Single substitutions in a minibinder against a Cannabaceae S-protein homolog

The target is an S-protein homolog from Cannabaceae, possibly one domain of it: MEFVKKAFIITLLVIISSSSSAVTSANNNDEKIGGIFVWPTRVQIFNNLNDEVQLTVHCRSGDDDLGAHVLASNQEYEFKFRINFTGTTLYSCSLTWIGGTGSYQLFKASRDSDRCASKCVWRAHNDGIYGFKEGRNQTKADIIYKWT

The starting design is a minibinder of 94 residues: QKVPDPPIPPPEDVRALIALYESPDVDDPDVKRVLDKYNIEPNARPLDDGSLAFTPKDGKPAVVFLNVAIDGERYHINLRLKGPEVRLRIINLD

Co-folded model of the target and the binder:
């Protein structure tokens, strides 16, 4: 009967970063182990809209709500996590500005583990949201979503 | 419902997985050790996307999702069960 009480005590509040750098850690697992260095997956979302238009970004997973972040022109929002044991990690992000809106899966382990598992970059442009593979000479988007 | 992170392998296992990926027919004791430890048959089959596919042994094959710097290089390592096969993909991030 004491286990029910312990379940209520373990609840910790998620602290959502609201800094002007627009960086929020969903799960920060940087560590050094026995002569190796490991780091989490990063997702970066850039406001590359024309004419100094603001972009509002709101990302969620099944476990975490990362909150709304307003990006000025050419600012980025970044969050970090490790891919979960079952490879089912998923972040859905709402992107909204004066000229458009949409909701997109900006990290999906089944799609992104083979293309950008260390760093997934997304750039919001007036004509769409552009996603990039990680690595050298990856200047061309391999995924392009349209505003709805 | 929170799904846990996979365990972080020790450096010798990381090196062996990289060696396996780069030369899957190498007769290397460290490669043989990691195949046994991770419950993977030594029957690599290359796939079009650059992955290696293996038959799982009896028991649960290991899972690795890891961004790692080792021996002056940076890698993403992805070892997982996908359908009836175990897939290994290693990407050099440099």
């Amino acid at each position: 009967m004491e286990f029910v009480k312990k379940a209520f005590i373990i609840t910790l509040l998620v602290i959502i970063s609201s800094s002007s750098s627009a960086v929020t850690s969903a799960n920060n697992n940087d560590e050094k182990i026995g002569g190796i260095f490991v780091w989490p997956t990063r997702v970066q979302i850039f406001n590359n809209l024309n004419d100094e238009v603001q972009l509002t970004v709101h990302c969620r997973s099944g476990d975490d709500d990362l909150g709304a972040h307003v990006l000025a022109s050419n600012q980025e929002y970044e969050f970090k996590f490790r891919i979960n044991f079952t490879g089912t990690t998923l972040y859905s992000c709402s992107l909204t500005w004066i000229g458009g809106t949409g909701s997109y899966q900006l990290f999906k382990a089944s799609r992104d583990s083979d293309r950008c598992a260390s760093k997934c970059v997304w750039r919001a442009h007036n004509d769409g949201i552009y996603g990039f593979k990680e690595g050298r000479n990856q200047t061309k988007a391999d995924i392009i979503y349209k505003w709805t | 419902q929170k799904v846990p992170d996979p365990p972080i392998p020790p450096p010798e296992d990381v090196r062996a997985l990289i060696a396996l990926y780069e030369s899957p027919d190498v007769d290397d004791p460290d490669v043989k050790r990691v195949l046994d430890k991770y419950n993977i048959e030594p029957n690599a089959r290359p796939l079009d996307d650059g992955s290696l596919a293996f038959t799982p042994k009896d028991g649960k094959p290991a899972v690795v999702f890891l961004n790692v710097a080792i021996d002056g290089e940076r890698y993403h390592i992805n070892l997982r069960l996908k359908g009836p096969e175990v897939r290994l993909r290693i990407i050099n991030l440099d």

The site includes a target strand running through I36, F37, V38 and W39, a loop from R82 to G87, and a patch around D114, A117 and S118. The binder meets it mainly with its N-terminal loop and its third strand. All structures and outcomes here are computed predictions, and none has been measured. Each step makes one substitution in the working design, the best binder so far, and is compared with it.

What does A69I do in the binder's third strand?

Result: The predicted effect is negative, and A69 stays. Both residues form a backbone hydrogen bond with target F37, and isoleucine adds packing against F37 and W39. These contacts do not explain the decline, but they show that touching more of the target need not help.

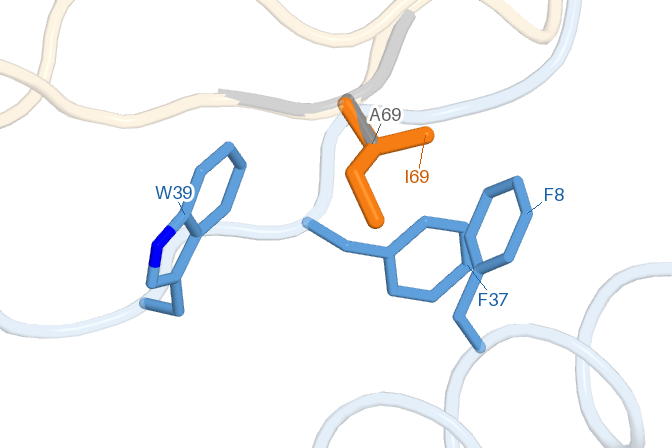
A69I beside target F8, F37 and W39, with the old side chain gray, the new one orange and target residues blue. These views use one predicted model apiece and draw its polar contacts as dashes; the text counts only contacts that most of the models share.

What about V68F, one position earlier?

Result: The calculation finds little difference, so V68 remains. Valine lies against target I36 and V38, while phenylalanine reaches only I36. The binder shifts, gaining contacts that include a salt bridge from its R74 to target E134 and losing some at its V3, I8 and P11. The gains and losses may cancel.

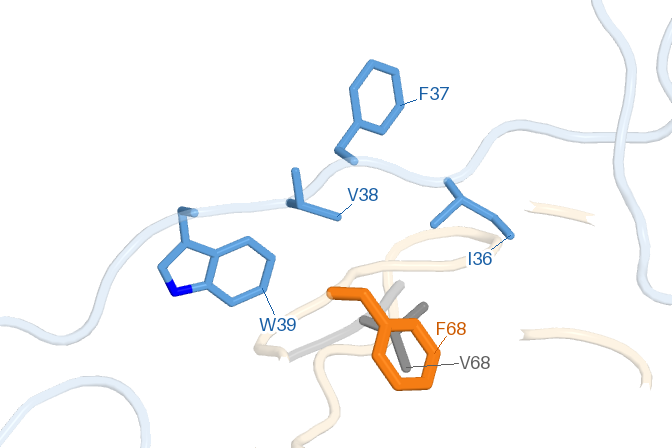
V68F with target I36, F37, V38 and W39.

How does I8L fare in the binder's N-terminal loop?

Result: It is strongly disfavored by the calculation and is dropped. Isoleucine touches target E31, I33, V38 and R82, of which leucine retains only V38. The binder moves, its P4 loses a backbone hydrogen bond with target F85, and its V3 leaves target N84 and T86. As the two side chains are equal in size, the position of the branch probably matters for seating this loop.

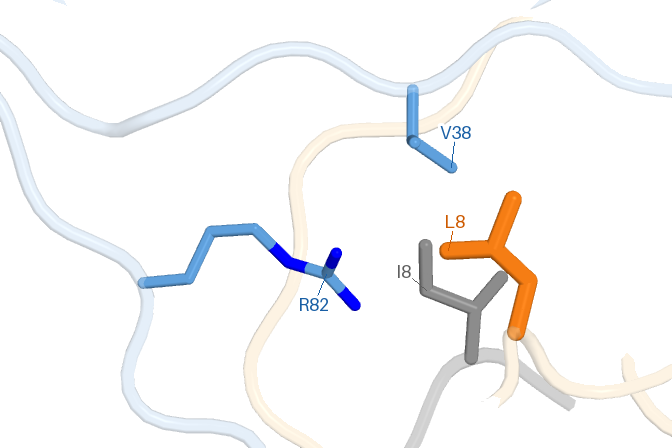
I8L with target V38 and R82.

What happens with N67L in the third strand?

Result: This variant is expected to be a much weaker binder, and N67 is retained. Asparagine pairs its backbone with target W39 and makes further hydrogen bonds to the backbone of W39 and A117. Leucine keeps the pairing and packs more widely, reaching target P40 and T41, but its side chain cannot make hydrogen bonds, and the pose shifts. Extra nonpolar contact seems a poor replacement for satisfying those backbone groups.

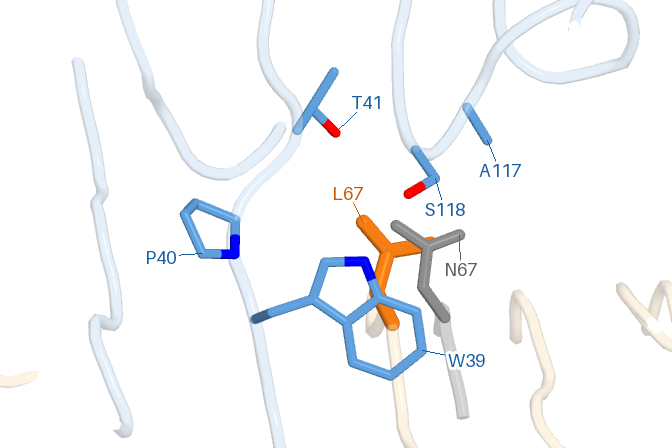
N67L with target W39, P40, T41, A117 and S118.

What is the effect of R74Y in the fourth strand?

Result: The predicted effect is neutral, and the working design keeps R74. Arginine and tyrosine both rest against target W39. Each has a flat group that can lie on a tryptophan ring, which may be why either serves.

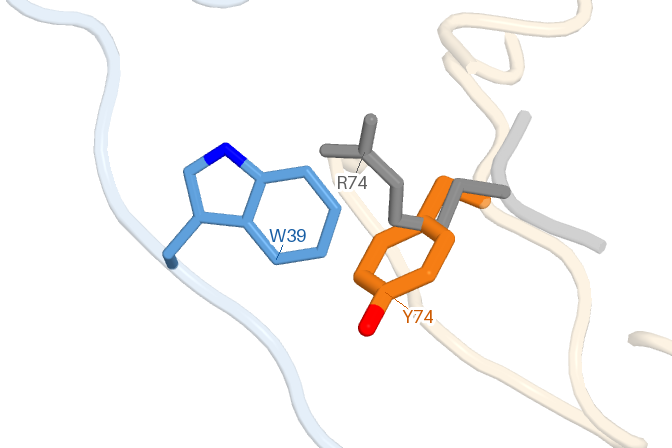
R74Y with target W39.

How does the first helix respond to V14W?

Result: The substitution is expected to hurt greatly and is discarded. Valine only grazes target I36, whereas tryptophan presses against I36 and V38. Binder A69 gains contact with target W39, but binder I8 loses target V38 and binder V68 loses target I36. The large ring appears to displace side chains that already cover this hydrophobic patch.

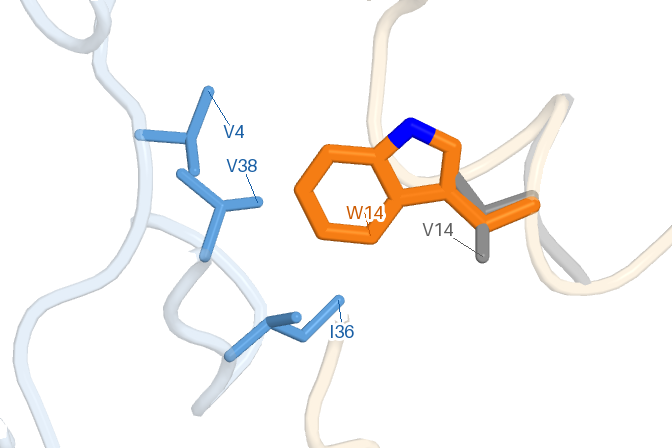
V14W with target V4, I36 and V38.

What follows from V3H, near the N-terminus?

Result: The prediction is essentially unchanged, so V3 stays. Valine sits against target N84, F85 and T86. Histidine keeps N84 and adds a hydrogen bond through its backbone to target D63, while the bond between binder P4 and target F85 disappears. This looks like an even trade.

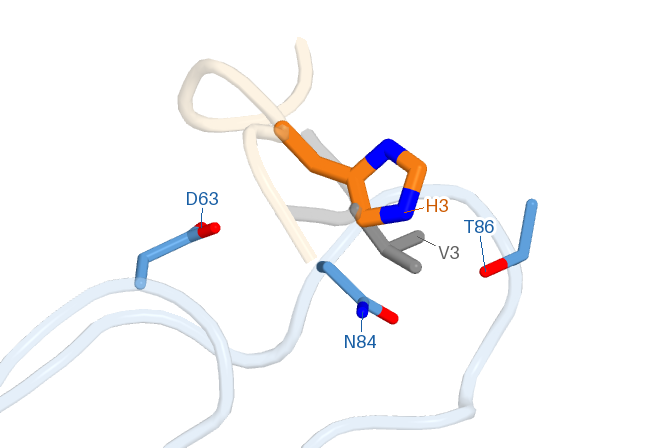
V3H with target D63, N84 and T86.

What does L66I do in the third strand?

Result: It is favored by the calculation, and I66 enters the working design. Leucine and isoleucine both pack against target V38, so the contacts alone do not explain the gain. Side chains branched at the beta carbon generally suit strands, and isoleucine may steady this one while preserving the hydrophobic contact.

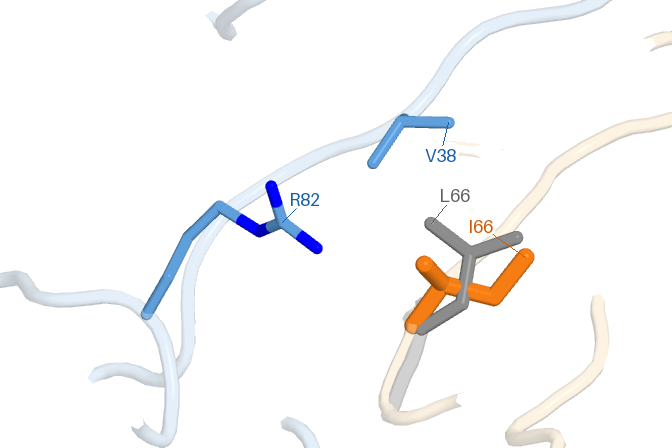
L66I with target V38 and R82.

And I66R, at the same position?

Result: The predicted effect is strongly negative, so I66 stays. Arginine gives up the contact with target V38 and brings a positive charge close to target R82. The binder shifts, and although its D5 gains a salt bridge with R82, its P6 and I8 lose their hold on that residue. Charge repulsion and lost hydrophobic packing are both likely causes.

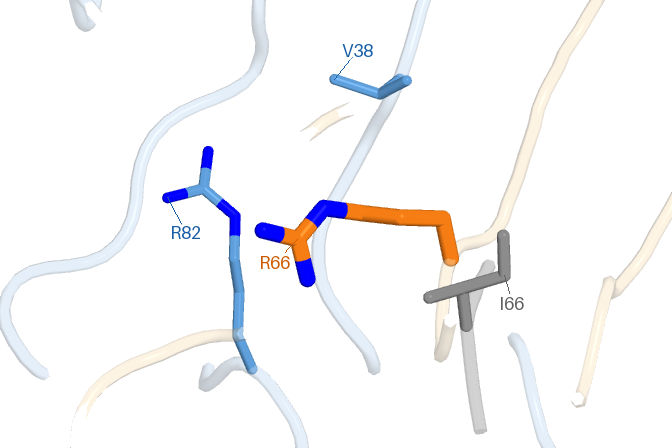
I66R with target V38 and R82.

How does P6M fare in the N-terminal loop?

Result: A much weaker binder is expected, and P6 is kept. Methionine preserves proline's backbone hydrogen bond to target R82 and its packing with N84 and F85. Elsewhere, binder V63 loses target F85, and binder F65 loses its hydrogen bond to target R82 while gaining contact with S113. Proline's rigid ring may help hold the loop and third strand in place around R82 and F85.

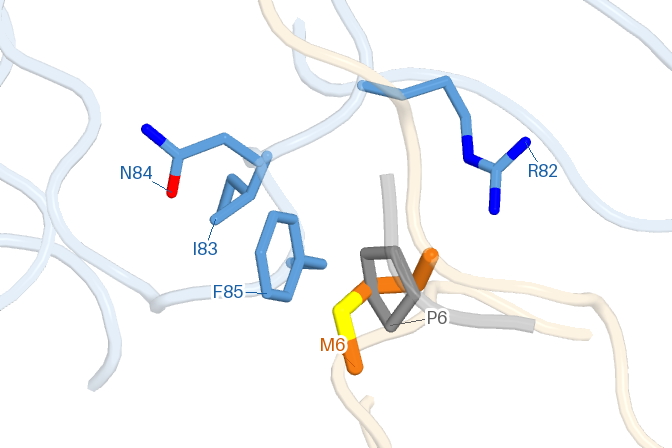
P6M with target R82, I83, N84 and F85.

What comes of I91Y in the fifth strand?

Result: The calculation has no clear preference, and I91 remains. Isoleucine makes light contact with target D114, while tyrosine packs against it and forms hydrogen bonds to it, including to its backbone. Meanwhile binder I8 loses target E31 and I33, and binder P11 loses target G34, which may offset the new bonds.

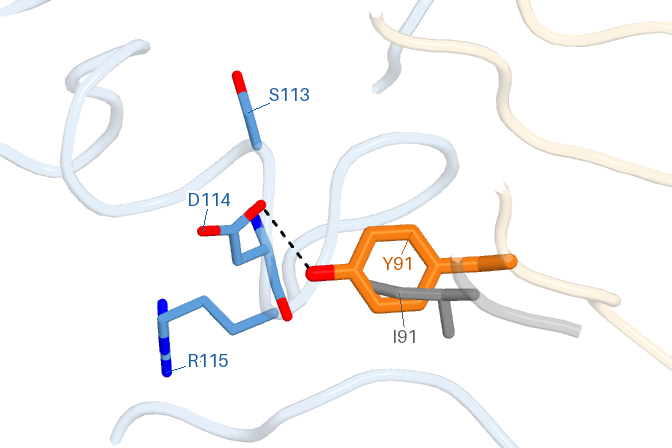
I91Y with target S113, D114 and R115.

What happens with D5E in the N-terminal loop?

Result: This variant is expected to be a stronger binder, and E5 joins I66 in the working design. Both acidic residues lie against target R82, and no new contact accounts for the improvement. The longer glutamate may fit more comfortably beside the positively charged arginine.

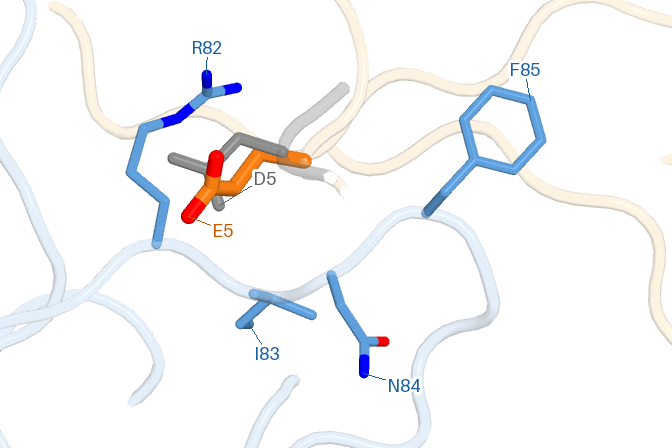
D5E with target R82, I83, N84 and F85.

What about Q1R, at the start of the chain?

Result: It is expected neither to help nor to hurt and is not carried forward. Glutamine and arginine each only brush target D63. An opposite charge probably offers little from a chain end so loosely engaged.

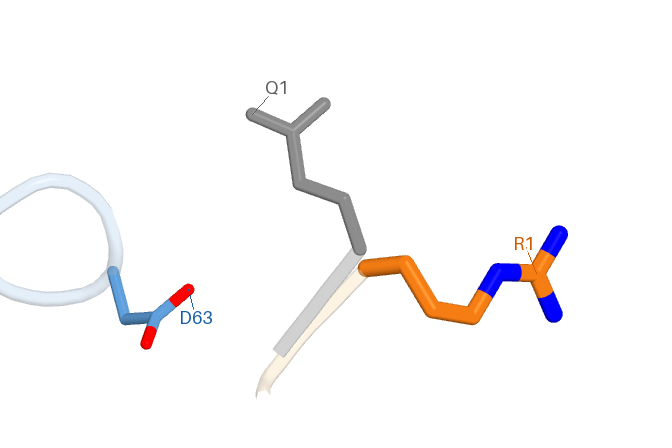
Q1R with target D63.

And D94S, at the other end?

Result: The predicted effect is negligible, and D94 stays. Aspartate has a marginal contact with target R136, and serine has no lasting contact. Binder R89 gains a salt bridge with target D114 while binder L93 loses target S118. The last residue seems to contribute little.

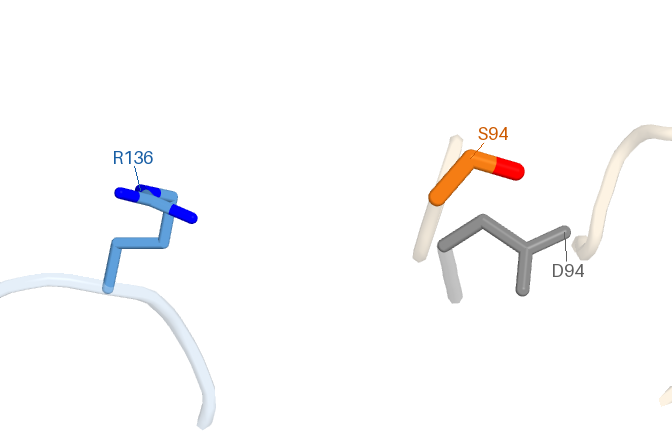
D94S with target R136.

How does the N-terminal loop respond to P9S?

Result: The calculation strongly disfavors it, so P9 is retained. Neither residue does more than skim target I36. Yet with serine, target R82 loses its hydrogen bonds to the backbone of binder P6 and F65, as well as its packing with binder I8. Proline probably acts indirectly, restricting the loop to a shape that supports these contacts.

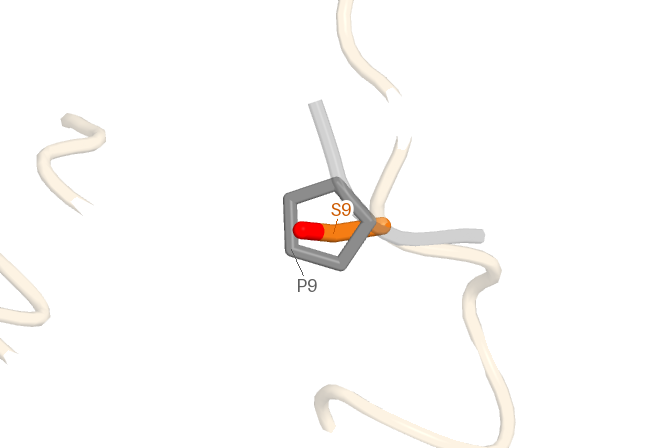
P9S, with no target residue near enough to be drawn.

What is the effect of E5T?

Result: The prediction is about level with the working design, which keeps E5. Threonine still lies against target R82 and adds a hydrogen bond to it. Binder F65 gains target N84, but binder V3 loses target F85 and binder N67 loses its bond to target A117. Since neutral threonine matches glutamate, which outdoes aspartate, fit beside R82 may matter more than negative charge.

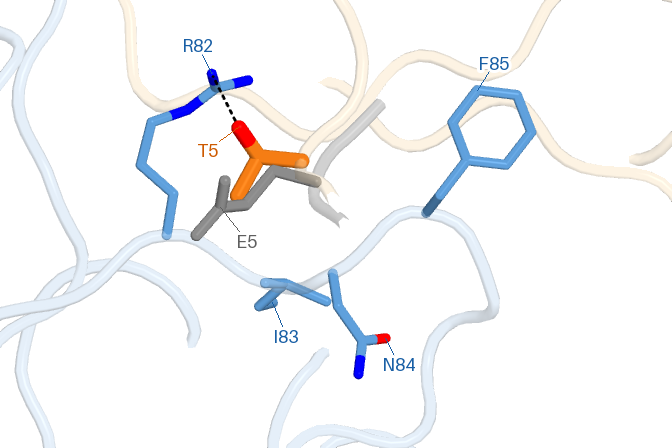
E5T with target R82, I83, N84 and F85.

The best design overall carries D5E/L66I and is expected to be a much stronger binder than the start, with a confidently predicted interface: QKVPEPPIPPPEDVRALIALYESPDVDDPDVKRVLDKYNIEPNARPLDDGSLAFTPKDGKPAVVFINVAIDGERYHINLRLKGPEVRLRIINLD

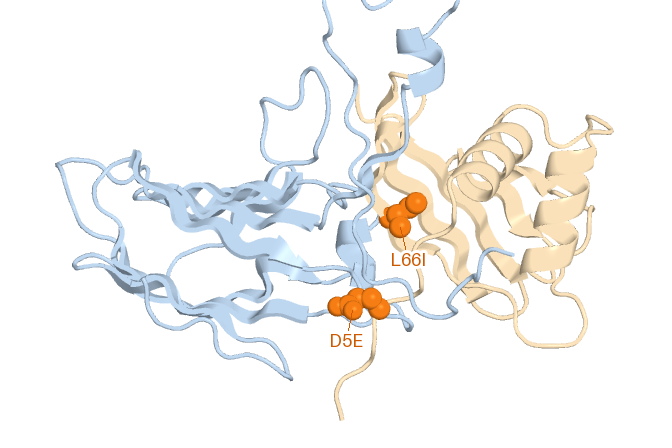
The final complex, with the target pale blue, the binder pale orange and the D5E/L66I side chains as orange spheres.

What does this target want from a binder? The predictions favor a strand that pairs with the backbone of target F37 and W39, here through binder A69 and N67. Along it they prefer isoleucine at 66 against target V38, hydrogen-bonding asparagine at 67 and small alanine at 69. They also favor a proline-rich loop laid across target R82 to F85, with binder P6 and P9 retained, I8 spanning target V38 and R82, and glutamate or threonine at 5.

The predictions disfavor a positive charge at binder position 66, a bulky ring at 14, isoleucine at 69, leucine at 8 or 67, and more flexible replacements for P6 and P9. They are indifferent to the substitutions tried at 1, 3, 68, 74, 91 and 94. Overall, they favor small refinements that preserve the contacts around target V38 and R82 over larger side chains that simply touch more surface.